The target was a ferrous iron transporter FeoA-like domain-containing protein from a Candidatus Aminicenantes bacterium: MVTIDLVDAPANTELEVLEINAGKTAKKRLISMGIHTGDKLIKYEGASWGPVLVKNITLNSTKIAIGRGLALRIWVGYAAKENS

The starting binder was a nanobody: QVQLVESGGGLVQAGGSLRLSCTASGYFSSILVLAWYRQAPGKERELVAAITRKGHTLYADSVKGRFTISRDNTKNTVSLQMDSLKPEDTAVYYCNALILDEATGEKILFWGQGTQVTVSS

Computed backbone of the complex, before any changes:
Amino acid sequence: MVTIDLVDAPANTELEVLEINAGKTAKKRLISMGIHTGDKLIKYEGASWGPVLVKNITLNSTKIAIGRGLALRIWVGYAAKENS
Amino acid sequence: QVQLVESGGGLVQAGGSLRLSCTASGYFSSILVLAWYRQAPGKERELVAAITRKGHTLYADSVKGRFTISRDNTKNTVSLQMDSLKPEDTAVYYCNALILDEATGEKILFWGQGTQVTVSS
């Protein structure tokens, strides 16, 4: 399993939320938007400078737009291609 | 070809400190995440610490407050400062990198060979 921030995580791949490394207020905001530790997300293709767009697969949510500054604080895991 | 080379492991007494270093070399566009994993005999490999290219960090609960990860993007080097070492920290420590190949767009995971850390009581 690879661990990375949500901004650099691959699109169209199932991601697990591992940790939200943010202050109390930011964590509460993410929870209210439907982002919880342990949830499965899928990230949509998007511009490299715009908001990060995800769907919470666990909750079967609609599209959620997360600002890039906040998305950098969300650690996710996924099964990556290894070159060994 | 991408290679990760670890250094800095060794034998240390409990309560002591070690600093691990890992340098990435070879052809690559950018390193998205650098991390340290460890594996003790008979146990599964576990994440110890990770750092993104923006400097955001993640630590295993068992090492929070004792270990500090840092990276030097100009040298493609990641370090793990390990303080207040305990016998349970004894393991082989592996450097790990998620690398973006901009020519193909692929994100590929690379592992180092490992460096032994032994903490005696």

The site mixed nonpolar and charged patches. The binder's CDR1 and CDR3 approached target Val2, Ile4 and Asp8, and CDR3 also ran along the target's Lys81–Asn83 loop. CDR2 faced target Asp5, Glu19, Leu72, Arg73 and Trp75. Numbering is sequential along each chain, not by an antibody scheme. All structures and binding effects were computed, not measured, and may be mistaken.

## Candidate 1

Phe110→Leu was worth a look because it impaired predicted binding. In CDR3, the phenylalanine had rested against target Asn83. Leucine may have replaced that flat surface poorly, but no reliable model of the complex emerged.

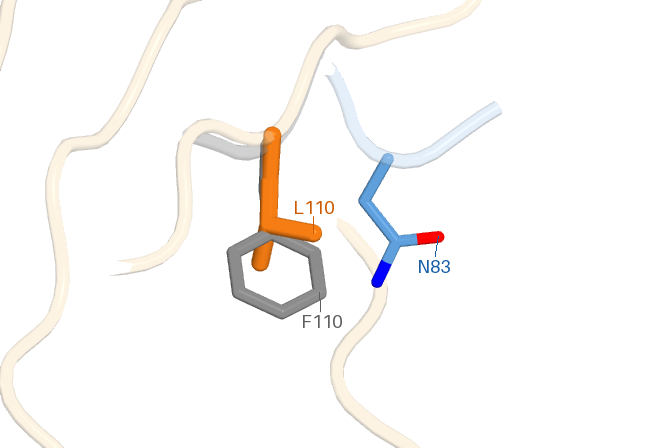
Phe110→Leu beside target Asn83, with the old side chain gray, the new one orange and the target blue. Each close-up shows one of several predicted models, with close polar atoms joined by dashes; the text counts only contacts that most of the models share.

## Candidate 2

With Leu98→Asp, predicted binding fell far below that of the starting design. This CDR3 leucine had packed against target Val2 and Ile4. The new placement was uncertain, but burying a charge against nonpolar side chains is usually costly.

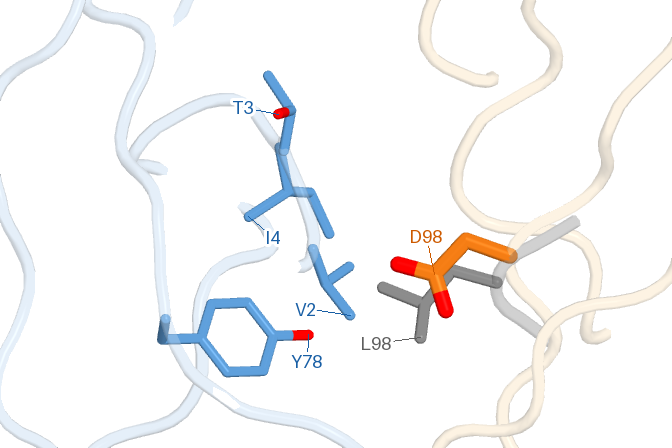
Leu98→Asp with target Val2, Thr3, Ile4 and Tyr78.

## Candidate 3

Judged against the starting design, Leu109→Arg in CDR3 left predicted binding about the same. Arginine still touched target Val2, formed a salt bridge with Glu82 and hydrogen-bonded to the Met1 backbone, but lost a backbone bond to Lys81. Gains and losses may have cancelled.

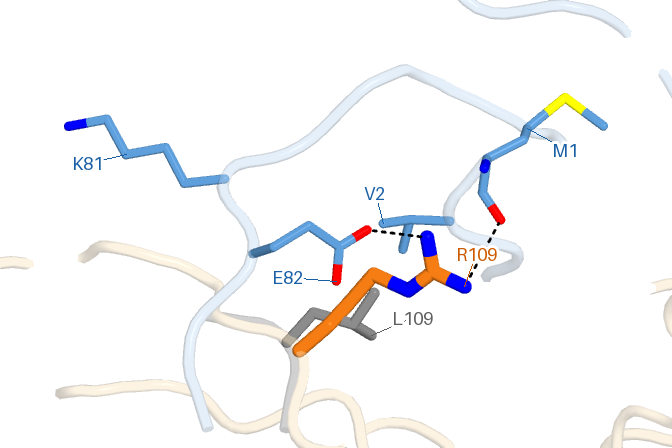
Leu109→Arg with target Met1, Val2, Lys81 and Glu82.

## Candidate 4

Scoring Thr52→Asn suggested far better binding, making this the best design so far. Like threonine, the CDR2 asparagine lay against target Asp5 and Trp75, but it added hydrogen bonds to Asp5 and the Leu72 backbone. These probably outweighed CDR3's loss of a salt bridge and a backbone bond to target Lys81.

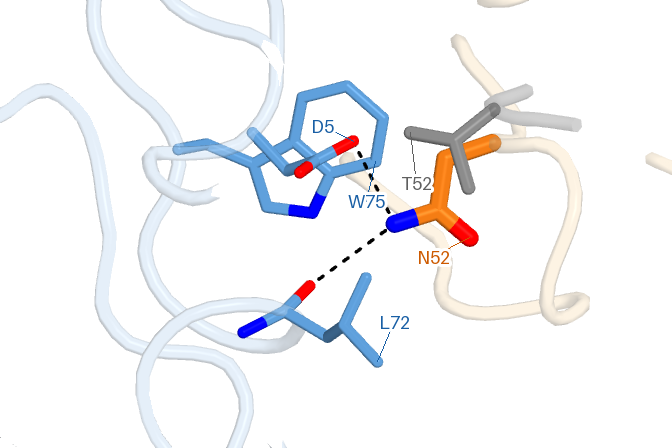
Thr52→Asn with target Asp5, Leu72 and Trp75.

## Candidate 5

His56→Ile deserved attention because it improved predicted binding, and it was kept. In CDR2, histidine had touched target Leu72 and Arg73, whereas isoleucine touched Asn21 and Arg73. Its branched, nonpolar shape may have fitted their carbon atoms better.

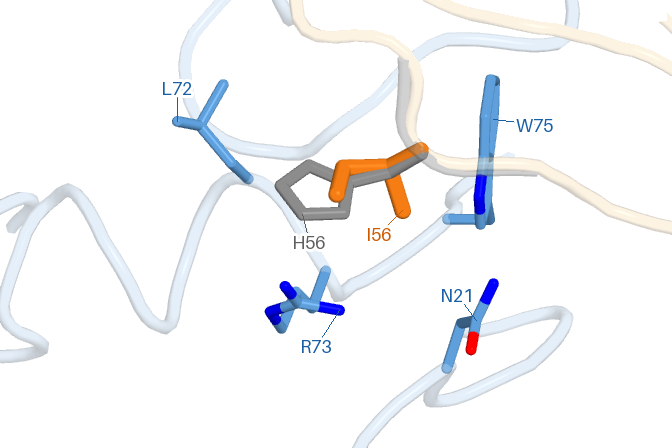
His56→Ile with target Asn21, Leu72, Arg73 and Trp75.

## Candidate 6

With Lys54→Met, the binder was predicted to rank alongside the best design so far. Both CDR2 side chains leaned on target Leu72, suggesting that the charge mattered little. Lysine stayed.

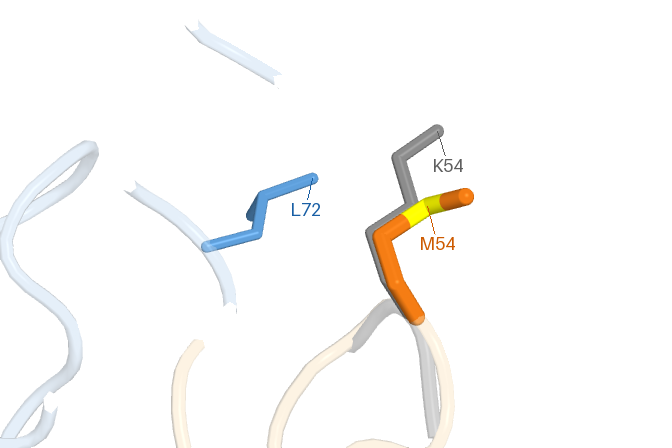
Lys54→Met with target Leu72.

## Candidate 7

Against the best design so far, Leu109→Ser conferred no clear change in predicted binding and was set aside. It exchanged contact with target Val2 for contact with Glu82 and backbone hydrogen bonds to Lys81 and Asn83, apparently an even trade.

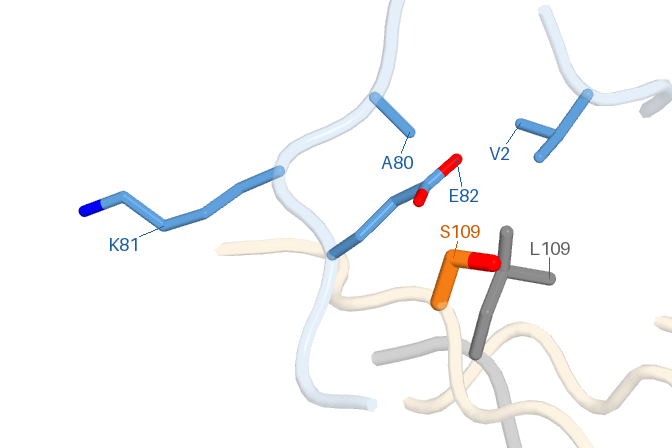
Leu109→Ser with target Val2, Ala80, Lys81 and Glu82.

## Candidate 8

Modelling Lys107→Pro suggested unchanged binding, and it was not adopted. The CDR3 lysine had hydrogen-bonded to the backbone of target Asp8, while proline only grazed Tyr78. That bond therefore seemed dispensable.

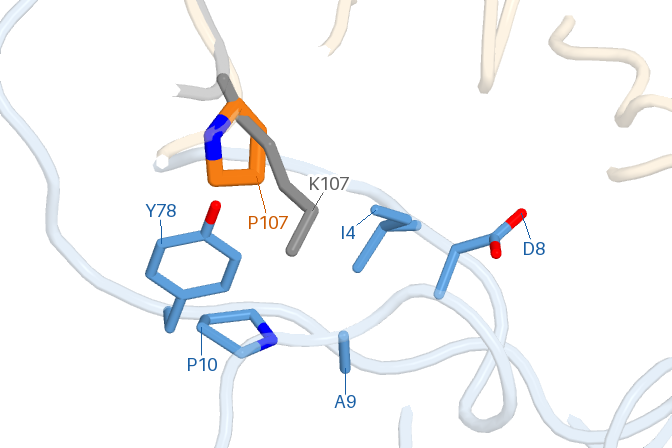
Lys107→Pro with target Ile4, Asp8, Pro10 and Tyr78.

## Candidate 9

Lys107→Pro/Leu109→Ser was notable because it improved predicted binding, becoming the best design so far. Proline gave up the bond to target Asp8 but now settled against Ile4 and Pro10. Serine again left target Val2 and paired with the Lys81 and Asn83 backbone, while binder Tyr37 and Leu47 met target Thr3. Neither substitution had helped alone, so serine may have let the loop seat the proline ring on nonpolar surface.

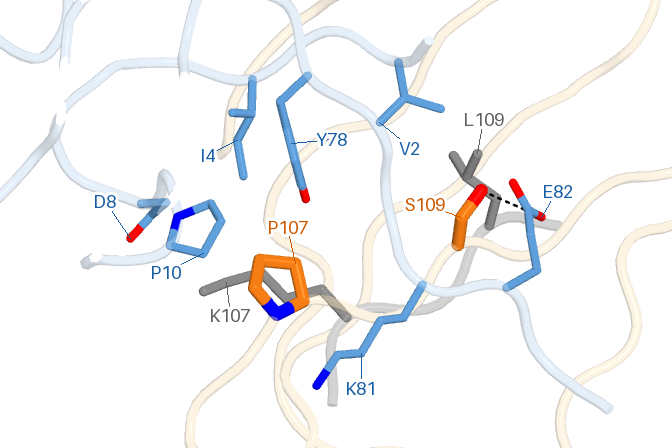
Lys107→Pro/Leu109→Ser with target Val2, Ile4, Pro10, Lys81 and Glu82.

## Candidate 10

With Asn52→Asp, predicted binding dropped far below the best design so far. Contact with target Trp75 survived, but the hydrogen bonds to Asp5 and Leu72 vanished. Aspartate has asparagine's shape without its hydrogen-bond donor, and its negative charge probably repelled target Asp5.

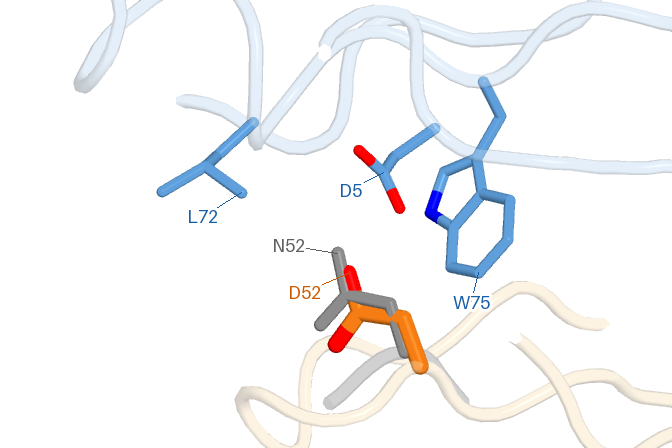
Asn52→Asp with target Asp5, Leu72 and Trp75.

## Candidate 11

Compared with the best design so far, Ser109→Ala made little predicted difference. Alanine retained the backbone bonds to target Lys81 and Asn83 and the contact with Glu82. Serine stayed, though its hydroxyl appeared unnecessary.

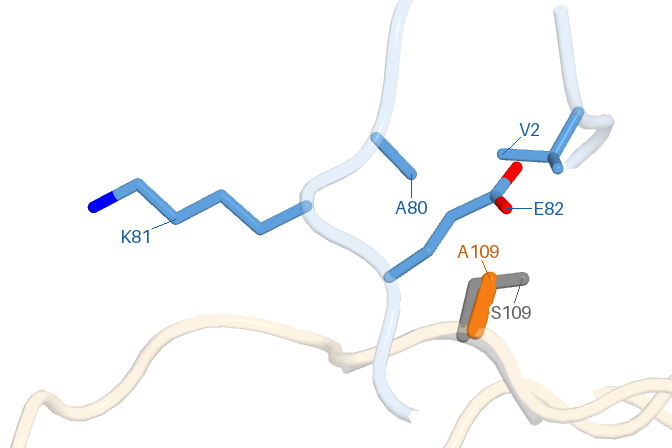
Ser109→Ala with target Val2, Ala80, Lys81 and Glu82.

## Candidate 12

Scoring Ile108→Leu/Ser109→Thr suggested unchanged binding, and neither was kept. Leucine preserved isoleucine's contact with target Asn83. Threonine bonded to that residue too, but lacked serine's contacts with target Lys81 and Glu82. This stretch of CDR3 seemed forgiving.

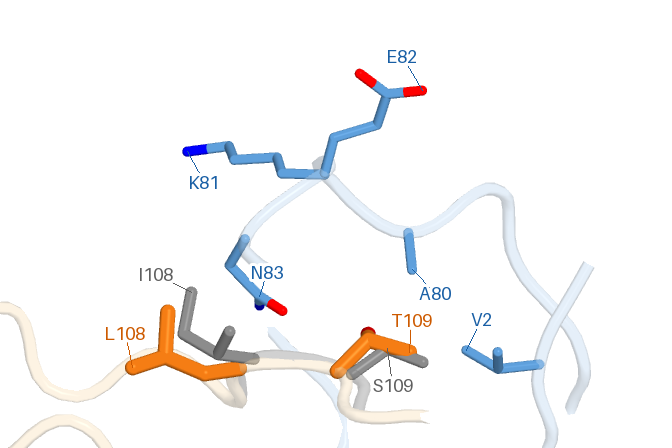
Ile108→Leu/Ser109→Thr with target Lys81, Glu82 and Asn83.

## Candidate 13

Leu58→Phe was instructive because a larger CDR2 side chain did not move predicted binding. The ring reached target Leu18 as well as Glu19 and Trp75, while binder Tyr37 lost a hydrogen bond to target Thr3. The extra contact brought no evident net gain, and leucine remained.

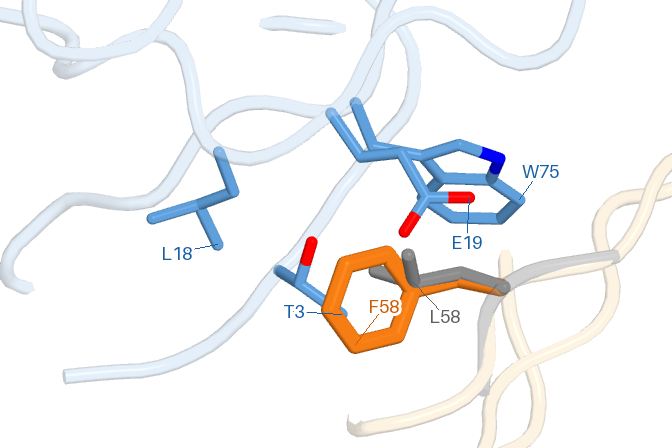
Leu58→Phe with target Thr3, Leu18, Glu19 and Trp75.

## Candidate 14

With Leu58→Ile/Leu98→Ile, the binder was predicted to match the best design so far, which stood. Position 58 still met target Glu19 and Trp75, and position 98 still met Val2 and Ile4. Preserving size and nonpolar character apparently sufficed.

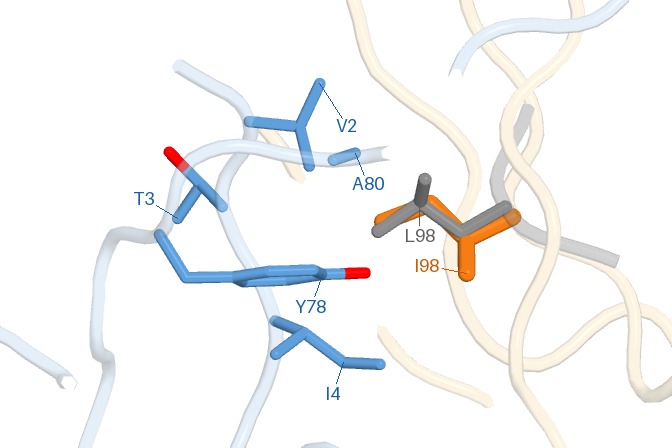
Leu98→Ile with target Val2, Ile4, Tyr78 and Ala80.

## Candidate 15

Judged against the best design so far, Ile56→Trp/Pro107→Phe greatly diminished predicted binding. Tryptophan held target Leu72 and Arg73 but lost Asn21, and phenylalanine added Asp8 to proline's contacts. Binder Tyr37 also lost its hydrogen bonds to target Thr3. The added bulk may have shifted the binder, though neither substitution could be blamed individually.

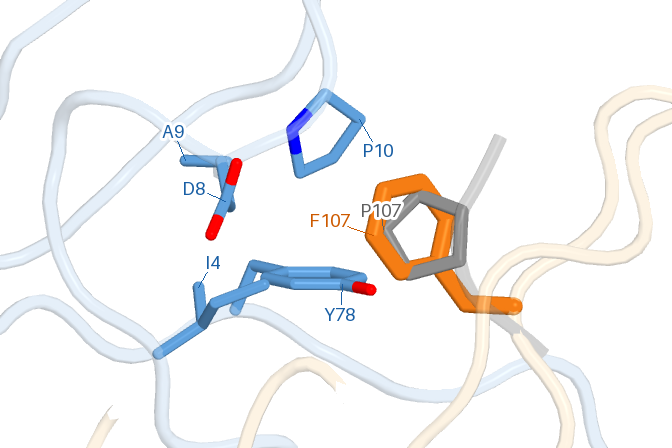
Pro107→Phe with target Ile4, Asp8, Pro10 and Tyr78.

## Candidate 16

Modelling Val33→Tyr in CDR1 suggested far poorer binding. Tyrosine kept valine's contacts with target Ile4 and Trp75 and added a hydrogen bond to the Thr3 backbone. However, binder Pro107 lost contact with target Ile4 and Pro10, perhaps because the large ring crowded a snug site.

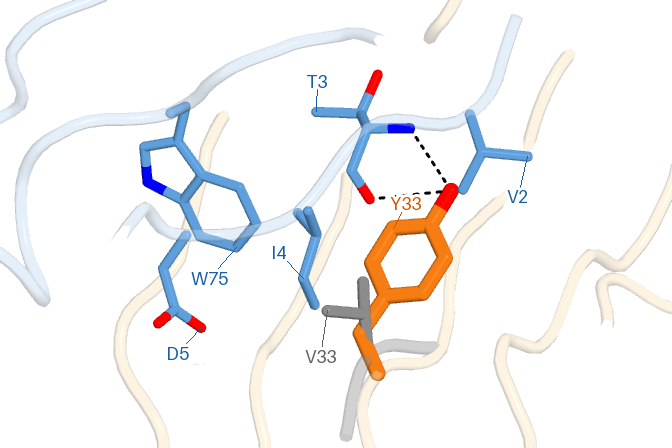
Val33→Tyr with target Thr3, Ile4, Asp5 and Trp75.

## Candidate 17

Lys54→Gly/Leu58→Lys merited a look because it left predicted binding about level, and it was not retained. Glycine nearly lost touch with target Leu72. The new lysine kept leucine's contacts and formed a salt bridge with target Glu19, but binder Lys64 lost its own bridge there. One ion pair seemingly just replaced another.

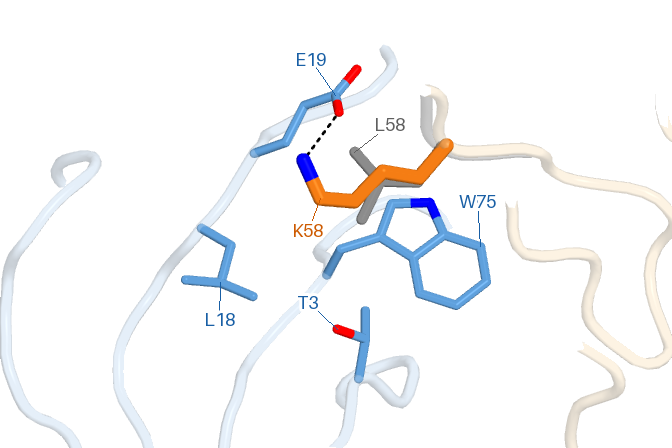
Leu58→Lys with target Thr3, Leu18, Glu19 and Trp75.

## Candidate 18

With Asn52→Phe/Pro107→Met, the binder ranked far below the best design so far in predicted binding, and could not be placed reliably. Phenylalanine could not supply asparagine's hydrogen bonds to target Asp5 and Leu72, a plausible cause. Removing proline from target Ile4 and Pro10 may also have contributed.

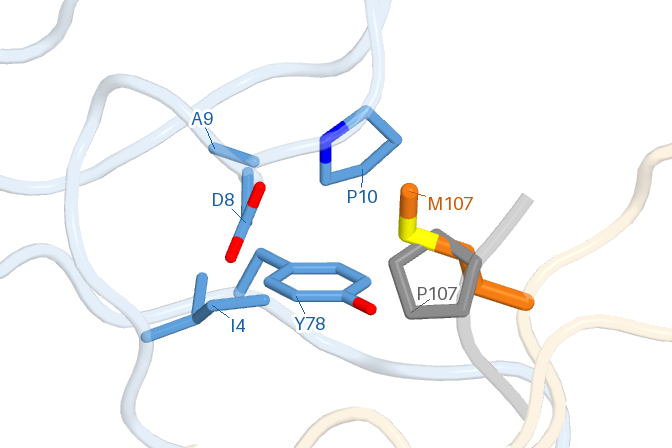
Pro107→Met with target Ile4, Asp8, Pro10 and Tyr78.

## What the predictions favored

The best design overall carried Thr52→Asn/His56→Ile/Lys107→Pro/Leu109→Ser and was predicted to bind far better than the start, with a confidently modelled interface: QVQLVESGGGLVQAGGSLRLSCTASGYFSSILVLAWYRQAPGKERELVAAINRKGITLYADSVKGRFTISRDNTKNTVSLQMDSLKPEDTAVYYCNALILDEATGEPISFWGQGTQVTVSS

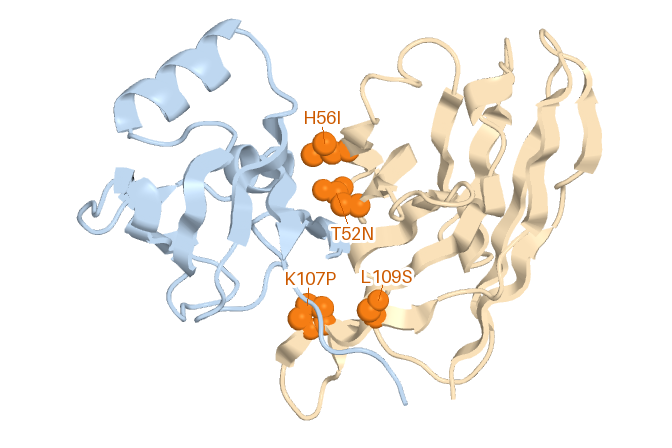
The final complex, with the target pale blue, the binder pale orange and the substituted side chains as orange spheres.

In CDR2, the predictions favored asparagine at binder position 52, donating hydrogen bonds to target Asp5 and the Leu72 backbone, and isoleucine at 56 against Asn21, Leu72 and Arg73. Over target Val2, Ile4 and Trp75, they favored compact nonpolar residues at binder positions 33 and 98. In CDR3, proline at 107 helped when paired with a small residue at 109, whose backbone followed the target's Lys81–Asn83 loop.

Binder positions 54, 58 and 108 tolerated the replacements tried, and new salt bridges brought no clear gain. The predictions argued against aspartate at 52 or 98, tyrosine at 33, leucine in place of Phe110, and the paired substitutions that put large aromatic rings at 52, or at 56 and 107.